# A nanobody on the helical face of S-adenosylmethionine decarboxylase

The surface covered here is built mostly from two helices. It offers small alanines, an exposed leucine and a tyrosine, with glutamines and two glutamates around them. The target is the S-adenosylmethionine decarboxylase proenzyme from Pseudomonadota, an enzyme of polyamine synthesis, and the binder is a nanobody. The structures are computed models, and every verdict on binding is a prediction drawn from the modelled interface, not a measurement.

Target sequence: MSATVASYLPCGRHLIADLYGVAAEKLRDASSMEALLRAAAEAAGAHILFSHFHSFDAGQGITGVVLLAESHITIHTWPEHGYAALDIFICGQAQAELALQYIKQSLAATHCELNRIQRGQSKM

Starting nanobody: EVQLVESGGGVVQPGGSLRLSCVASRITFLSNFMAWYRQTPGNQRDWLATISNETLINYADSVKGRFTVSRDNAKNTVYLQMNSLRPEDTALYYCRDLLNDYWGQGTLVTVSS

The predicted pose of the binder on its target:
Amino acid sequence: MSATVASYLPCGRHLIADLYGVAAEKLRDASSMEALLRAAAEAAGAHILFSHFHSFDAGQGITGVVLLAESHITIHTWPEHGYAALDIFICGQAQAELALQYIKQSLAATHCELNRIQRGQSKM
Amino acid sequence: EVQLVESGGGVVQPGGSLRLSCVASRITFLSNFMAWYRQTPGNQRDWLATISNETLINYADSVKGRFTVSRDNAKNTVYLQMNSLRPEDTALYYCRDLLNDYWGQGTLVTVSS
């Protein structure tokens, strides 16, 4: 009770990553993608609350979310372009960076364009 | 085939220290993502720390400030330095290769007076 002010700050790192050069088969299987993103959350030390992944018809890709006590990870894929739009919002830069590194390496992405956004901080 | 072997466990008094080692054999380099876990009786395995090959490190709140993870890539070894040990740290400690999902067999740490 007495420690709530010091331990409760709305903040988080939001990594918005475009992953390119990913083999199409890695971007089509919702079960494998769910397992991968859950593993990335575990590697980062995050607590998973729920996940759900949807496969589009004819292998057109996947969209999915992993909900975390610390926020979330989302992905949307275009297998025919070897492309995944990945978003990681987690408290603590080290946690978000670890999750990103895990996903990039597991998907064997050949190129990543990354934007880092700090959330929740006062502008001043 | 990769084999992870933990060592350094044992019996120690509260307030004591232990250093665990995890040696990865049959590979040329230690995985880019290594972690320590522990399992207490009646519970699931708990994540304790992750270390990347780029020295990004994260700890569970329960061990932050008391435990330190490090790696020596030349020796294919990950270490867990455990200080200020308490009876609730009694557990089987596991090393894990997060990228390839290999686990060691564990090393037992018992903290009792």

Residues are numbered sequentially along each chain. On the target, one helix contributed Ala39, Glu42, Ala43 and Ala44, with Gly45 in the loop beyond; the other contributed Ala94, Gln95, Glu97, Leu98, Gln101, Tyr102 and Gln105. In the starting nanobody, CDR1 placed Asn32 on Gln105 and Phe33 on Gln101 and Tyr102. Framework Trp47 lay against Gly45. From CDR2, Thr50, Glu54, Leu56 and Asn58 reached both helices, and from CDR3, Arg96 formed a salt bridge with Glu42 while Leu98 and Leu99 met Ala43 and Gln105. This design was the first current lead.

Mutant 1. The mutation put isoleucine in place of Leu98 in CDR3. The leucine had packed against the target's Ala43, and its backbone had hydrogen-bonded to Tyr102. Predicted affinity was lower, so the lead stayed. The model gave Ile98 no reliable placement, so the contacts do not explain the drop.

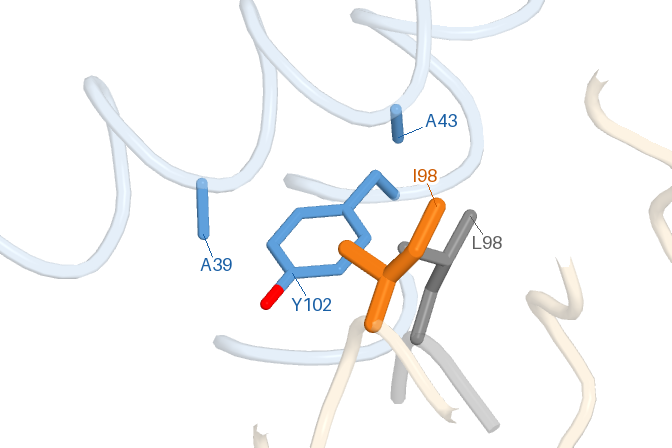
Isoleucine in place of Leu98, near target residues Ala39, Ala43 and Tyr102, with the old side chain gray, the new one orange and the target's residues blue. Throughout, dashed lines are the polar contacts of just the one model drawn; the description keeps to bonds found in a majority of the models.

Mutant 2. Here glycine took the place of Asn58 in CDR2, whose side chain had hydrogen-bonded to the backbone of the target's Ala44 and packed against Gln95. Predicted affinity was much higher, and this mutant became the current lead. Gly58 only grazed Ala94 and Leu98, but the binder's Trp47 now also packed on Ala44 and Gln95. Perhaps the smaller residue left room for that large aromatic side chain.

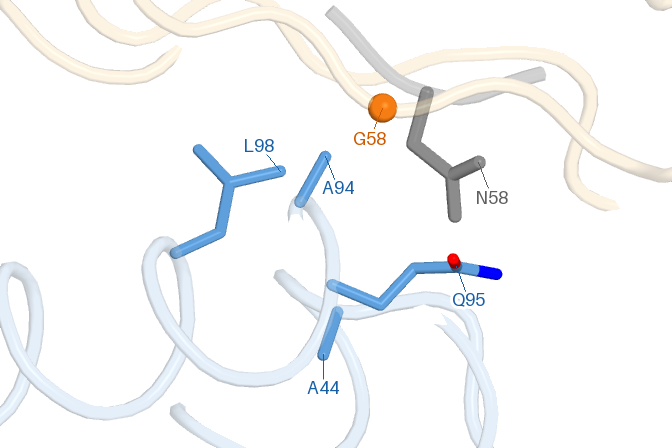
Glycine in place of Asn58, near target residues Ala44, Ala94, Gln95 and Leu98.

Mutant 3. Phenylalanine replaced Leu56, a CDR2 residue that had packed on the target's Glu97 and Leu98. Predicted affinity was much lower, and the lead was kept. Phe56 still touched both residues and added Gln101, so the contact list does not account for the fall; the ring's greater bulk may have been the problem.

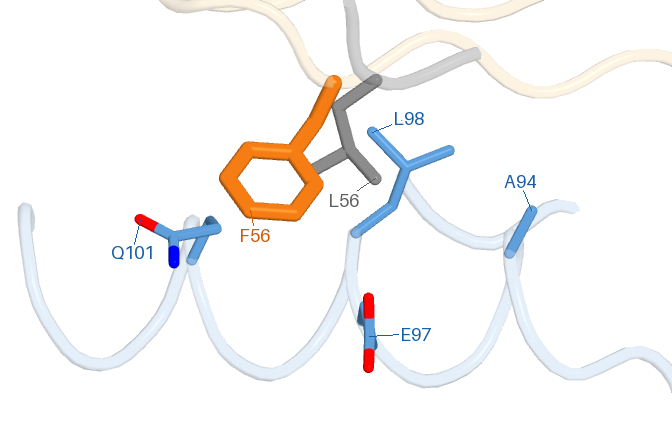
Phenylalanine in place of Leu56, near target residues Ala94, Glu97, Leu98 and Gln101.

Mutant 4. The mutation was alanine in place of Ser52 in CDR2, a residue in only slight contact with the target's Leu98. Predicted affinity rose, and the mutant became the new lead. Ala52 made the same slight contact. A plausible reason is that a nonpolar methyl group suits a leucine neighbor better than a hydroxyl does.

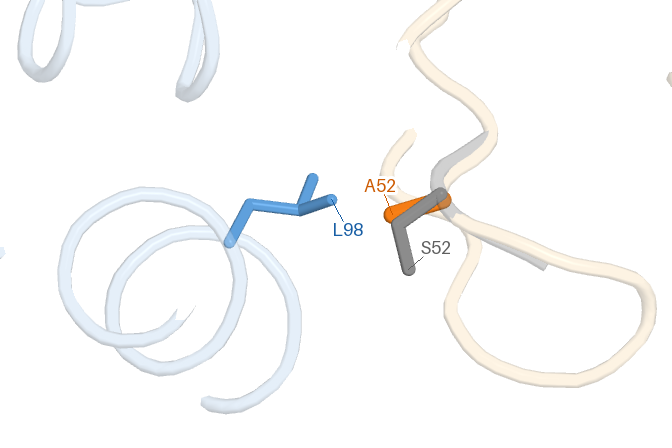
Alanine in place of Ser52, near target residue Leu98.

Mutant 5. Glutamine was placed at position 33 of CDR1, where Phe33 had packed on the target's Gln101 and Tyr102. The result was a lower predicted affinity, and the lead was unchanged. Gln33 hydrogen-bonded to the backbone of Leu98 and still packed on Tyr102, but lost Gln101. The new polar contact probably did not repay the loss of an aromatic ring.

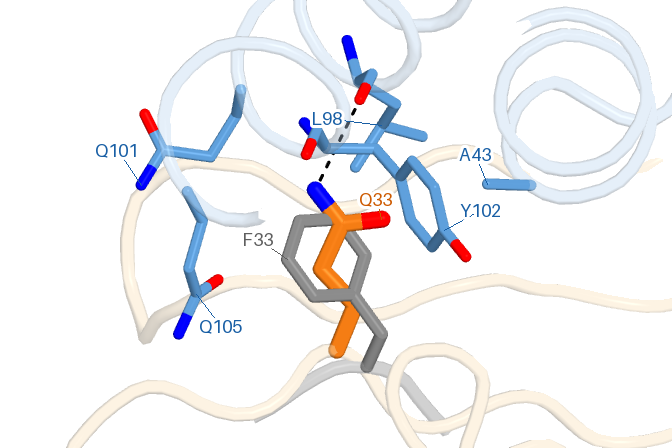
Glutamine in place of Phe33, near target residues Ala43, Leu98, Gln101, Tyr102 and Gln105.

Mutant 6. Two mutations came together: serine in place of Ala52, which grazed the target's Leu98, and serine in place of Arg96 in CDR3, which held a salt bridge with Glu42. Predicted affinity was much lower, and the lead stood. Ser52 still grazed Leu98, while Ser96 had no steady contact. Asn32 regained Gln105 and Phe33 reached Leu98, but Trp47 lost Gln95. Serine at 52 alone would merely have restored the previous lead, a smaller step down, so the lost charge pairing probably contributed.

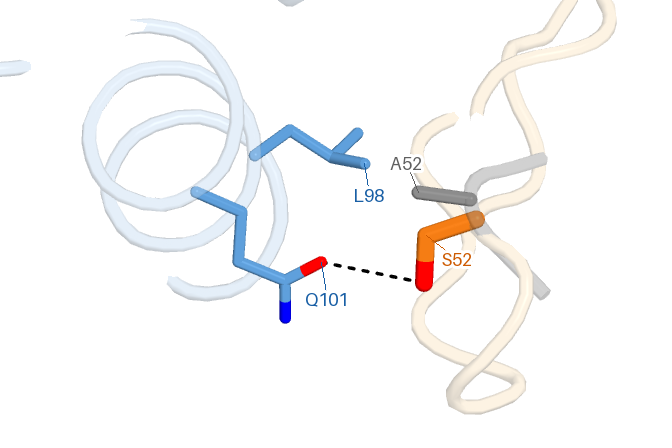
Serine in place of Ala52, from the mutant that also carried serine in place of Arg96, near target residues Leu98 and Gln101.

Mutant 7. Arginine replaced Leu56, which had packed on the target's Glu97, Leu98 and Gln101, and methionine replaced Leu98, which had packed on Ala43 and hydrogen-bonded through its backbone to Tyr102. Predicted affinity fell a long way, and the lead remained. Neither new side chain was placed reliably. A charged group is a poor match for Leu98 of the target, but the pair cannot be separated here.

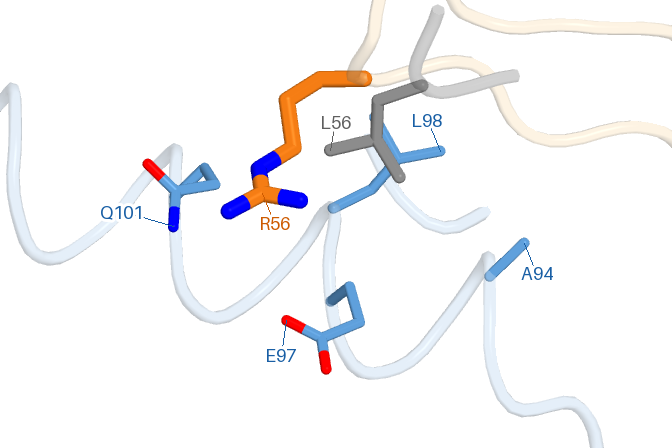
Arginine in place of Leu56, from the mutant that also carried methionine in place of Leu98, near target residues Ala94, Glu97, Leu98 and Gln101.

Mutant 8. Isoleucine was tried in place of Leu56, with its packing on the target's Glu97, Leu98 and Gln101. Predicted affinity was lower, and the lead was retained. Ile56 touched the same three residues, and Phe33 gained Gln105. The contacts therefore offer no explanation, though the different shape of the side chain may matter.

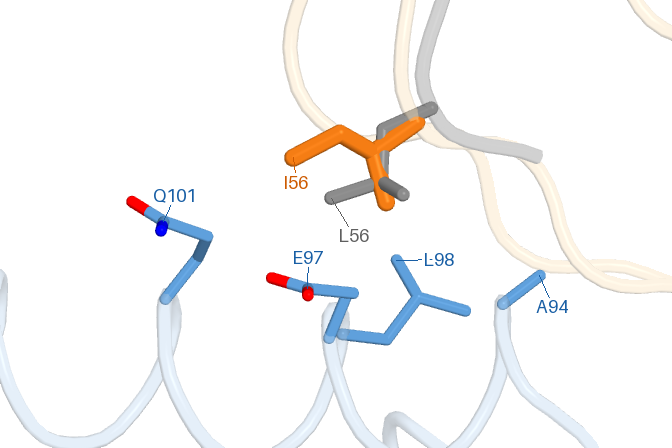
Isoleucine in place of Leu56, near target residues Ala94, Glu97, Leu98 and Gln101.

Mutant 9. Histidine took the same position, replacing Leu56 and its contacts with the target's Glu97, Leu98 and Gln101. This gave a much lower predicted affinity, and the lead did not change. His56 had no dependable position in the model. Its polar ring was probably a weaker partner for Leu98 than an aliphatic chain.

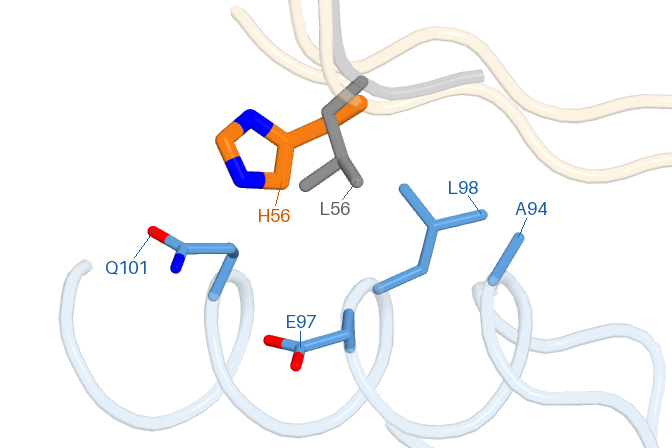
Histidine in place of Leu56, near target residues Ala94, Glu97, Leu98 and Gln101.

Mutant 10. Alanine replaced Gly58, which grazed the target's Ala94 and Leu98, and valine replaced Tyr59, whose backbone hydrogen-bonded to Gln95. Predicted affinity was lower, and the lead carried on. Ala58 packed on Gln95, Val59 made no steady contact, Asn32 hydrogen-bonded to Gln105 and Phe33 reached Leu98. The extra bulk at 58 may have been unwelcome, but this pair does not show which mutation mattered.

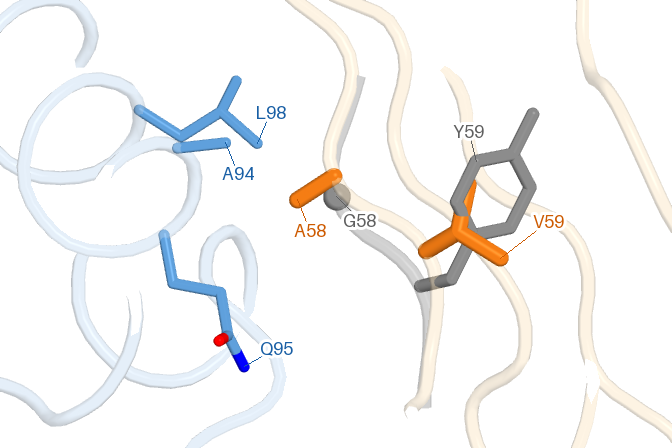
Alanine in place of Gly58 and valine in place of Tyr59, near target residues Ala94, Gln95 and Leu98.

Mutant 11. Threonine was put in place of Gly58, again starting from slight contact with the target's Ala94 and Leu98. Predicted affinity was much lower, and the lead was kept. Thr58 packed on Ala94 and Gln95, Phe33 gained Leu98 and Gln105, and Leu99 gained Gln105. In exchange, Trp47 lost Gln95 and Arg96 lost its salt bridge with Glu42. The larger side chain may have crowded out these better contacts.

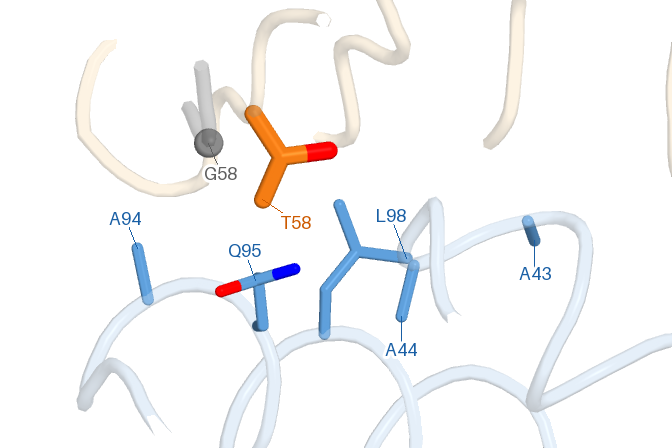
Threonine in place of Gly58, near target residues Ala43, Ala44, Ala94, Gln95 and Leu98.

Mutant 12. Tyrosine replaced Leu56, which packed on the target's Glu97, Leu98 and Gln101, and glutamate replaced Leu99 in CDR3, which packed on Tyr102. Predicted affinity dropped sharply, leaving the lead in place. Tyr56 packed on Glu97 and Gln101 and hydrogen-bonded to the latter, but no longer packed on Leu98. Glu99 and Asn32 each hydrogen-bonded to Gln105. New polar contacts seem not to have offset the lost nonpolar packing, whichever mutation cost more.

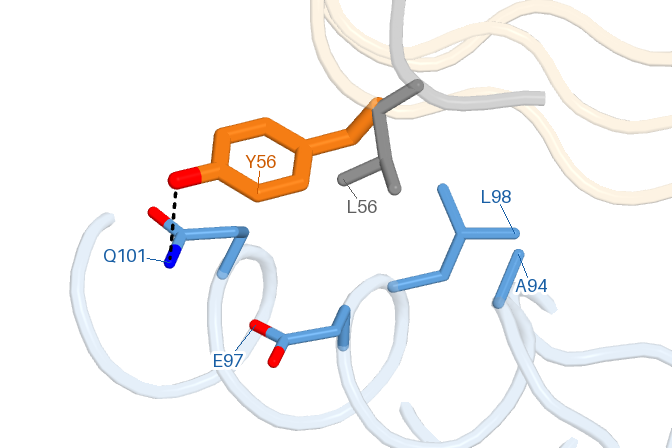
Tyrosine in place of Leu56, from the mutant that also carried glutamate in place of Leu99, near target residues Ala94, Glu97, Leu98 and Gln101.

Mutant 13. Leucine replaced Phe33, which packed on the target's Gln101 and Tyr102, and phenylalanine replaced Leu56, which packed on Glu97, Leu98 and Gln101. Predicted affinity was lower, and the lead stayed. The whole binder shifted. Leu33 met Ala43 and Tyr102; Phe56 met Ala43, Leu98, Gln101 and Tyr102; Trp47 reached Gln93 and Ala94; Ala60 reached Gln93; and Leu99 lost Tyr102. With so much moving at once, no single contact explains the result.

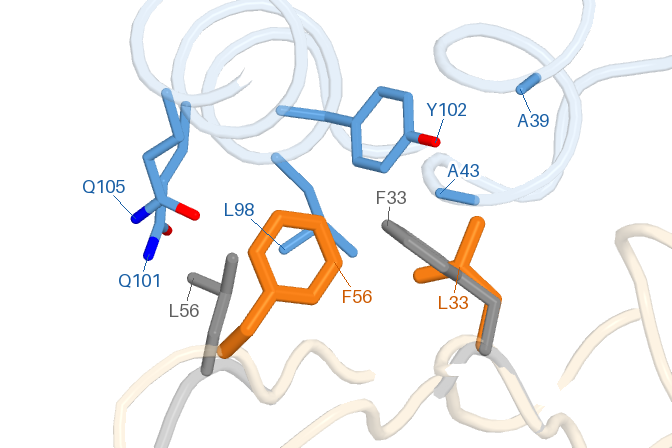
Leucine in place of Phe33 and phenylalanine in place of Leu56, with the old binder laid onto the new pose, near target residues Ala39, Ala43, Leu98, Gln101, Tyr102 and Gln105.

Mutant 14. Tyrosine took the place of Thr50 in CDR2, whose side chain hydrogen-bonded to the backbone of the target's Ala43 and which packed on Ala43 and Leu98. Predicted affinity was much lower, and the lead held. Tyr50 could not be placed with confidence; it was probably too large for a spot that suited threonine.

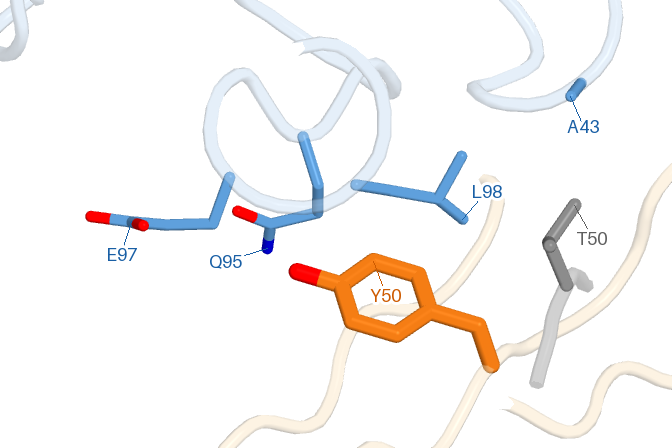
Tyrosine in place of Thr50, near target residues Ala43, Gln95, Glu97 and Leu98.

Mutant 15. Tyrosine replaced Phe33, which packed on the target's Gln101 and Tyr102. Predicted affinity was essentially unchanged, and the lead was not replaced. Tyr33 packed on Ala43, Leu98 and Tyr102 and hydrogen-bonded to the backbone of Leu98 and Tyr102, while Asn32 hydrogen-bonded to Gln105. Keeping an aromatic ring probably preserved most of what phenylalanine supplied.

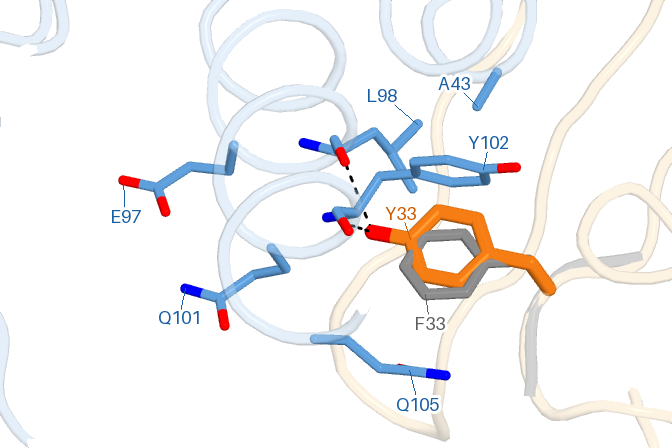
Tyrosine in place of Phe33, near target residues Ala43, Glu97, Leu98, Gln101, Tyr102 and Gln105.

Mutant 16. Isoleucine replaced Leu98, which packed on the target's Ala43 and hydrogen-bonded through its backbone to Tyr102, and asparagine replaced Leu99, which packed on Tyr102. Predicted affinity was higher, and this mutant became the current lead. Ile98 packed on Ala39, Ala43 and Tyr102, and Asn99 kept Tyr102. The backbone of Ser31 hydrogen-bonded to Gln105, and Phe33 gained Leu98. Broader nonpolar packing by Ile98 may have helped, but the same mutation alone had done worse in the starting design, so the credit stays with the pair.

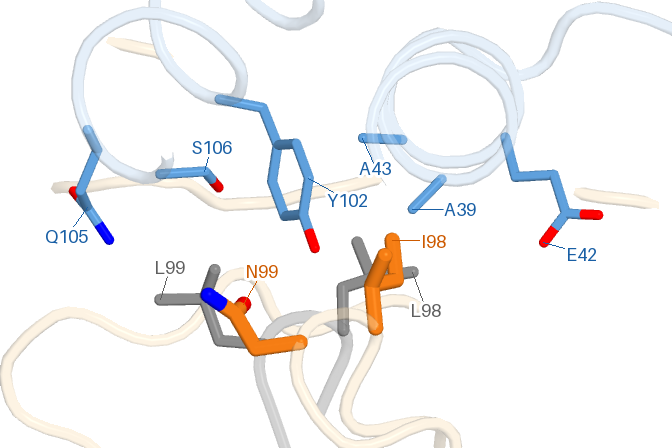
Isoleucine in place of Leu98 and asparagine in place of Leu99, near target residues Ala39, Glu42, Ala43, Tyr102, Gln105 and Ser106.

Mutant 17. Asparagine replaced Ser31 in CDR1, whose backbone hydrogen-bonded to the target's Gln105, and proline replaced Tyr59, whose backbone hydrogen-bonded to Gln95. Predicted affinity was much lower, and the lead was unaffected. Asn31 kept its backbone hydrogen bond, while Pro59 made no steady contact. Proline's rigid ring may have disturbed the local backbone, though the two mutations were not tested apart.

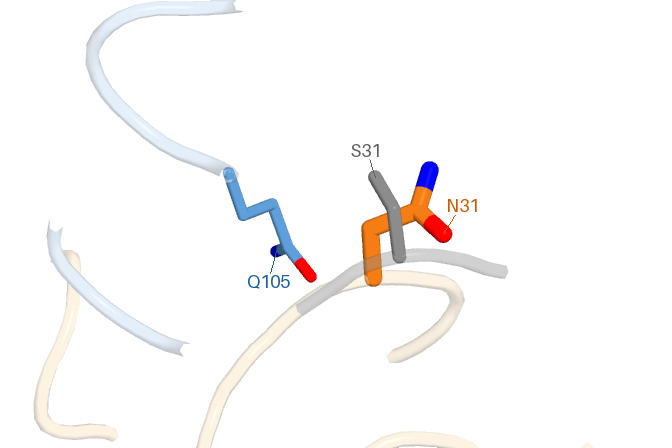
Asparagine in place of Ser31, from the mutant that also carried proline in place of Tyr59, near target residue Gln105.

Mutant 18. Methionine was substituted for Ile98, which packed on the target's Ala39, Ala43 and Tyr102. Predicted affinity was about the same, so the lead stayed. Met98 packed on Glu42 and Ala43, and its backbone hydrogen-bonded to Tyr102. Both side chains are nonpolar and of similar size, which may be why the exchange was nearly neutral.

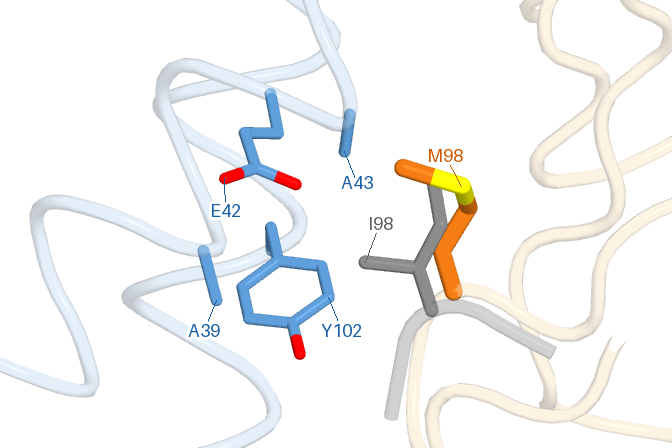
Methionine in place of Ile98, near target residues Ala39, Glu42, Ala43 and Tyr102.

Mutant 19. Valine replaced Tyr59, whose backbone hydrogen-bonded to the target's Gln95. Predicted affinity barely differed, and the lead was left as it was. Val59 made no steady contact, which suggests that the lost hydrogen bond had counted for little in the prediction.

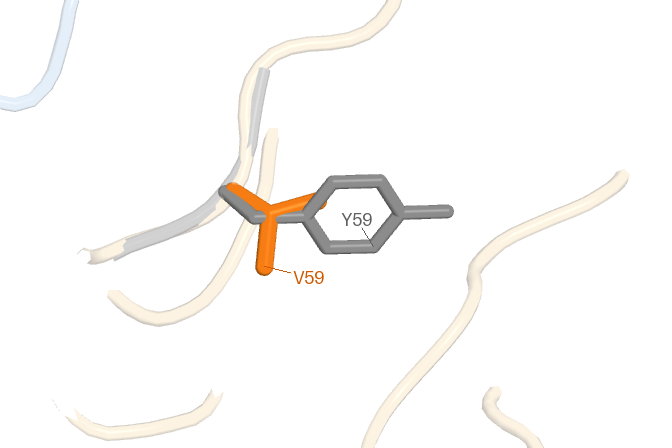
Valine in place of Tyr59, with no target residue close enough to be drawn.

The best design overall was therefore mutant 16. It carried alanine at 52, glycine at 58, isoleucine at 98 and asparagine at 99, and its predicted affinity was much higher than that of the starting nanobody.

Final nanobody: EVQLVESGGGVVQPGGSLRLSCVASRITFLSNFMAWYRQTPGNQRDWLATIANETLIGYADSVKGRFTVSRDNAKNTVYLQMNSLRPEDTALYYCRDINNDYWGQGTLVTVSS

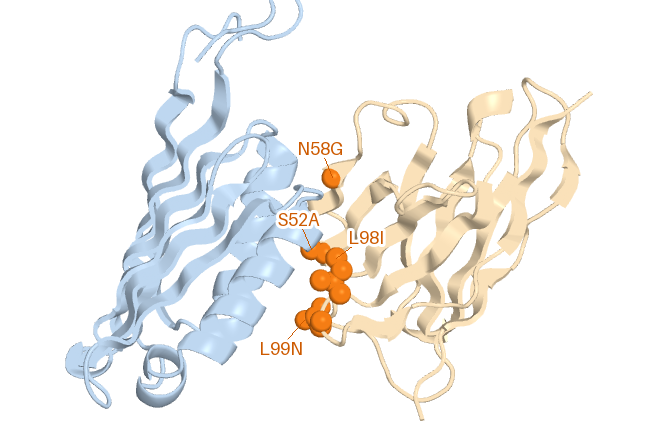
The whole final complex, with the target pale blue, the binder pale orange and the side chains that differ from the start shown as orange spheres.

What this target wants from a binder, as far as the predictions go, is nonpolar packing against its two helices, framed by a few polar contacts. Position 56 was the most exacting: the predictions favored leucine against Glu97, Leu98 and Gln101, and isoleucine, phenylalanine and histidine each fared worse alone. Arginine and tyrosine also fared worse there, but only alongside other mutations. Position 33 favored an aromatic ring over glutamine, with phenylalanine and tyrosine about equal. Position 58 favored glycine, which may leave room for Trp47 over Ala44, Gly45 and Gln95; asparagine and threonine were worse, and alanine was doubtful because it was tested only in a pair. Position 52 favored a small nonpolar residue, and position 50 favored threonine over bulky tyrosine. Arg96 is best kept opposite Glu42, though its loss was tested only with a second mutation. At 98, isoleucine and methionine were equivalent in the final setting, where asparagine sat at 99; that residue's own contribution remains unproven. Position 59 tolerated valine, while proline there is best avoided, with the caution that it too was tested only in a pair. Above all, the predictions advise against trading snug nonpolar packing for new polar contacts, and against adding bulk where CDR2 lies close to the helices.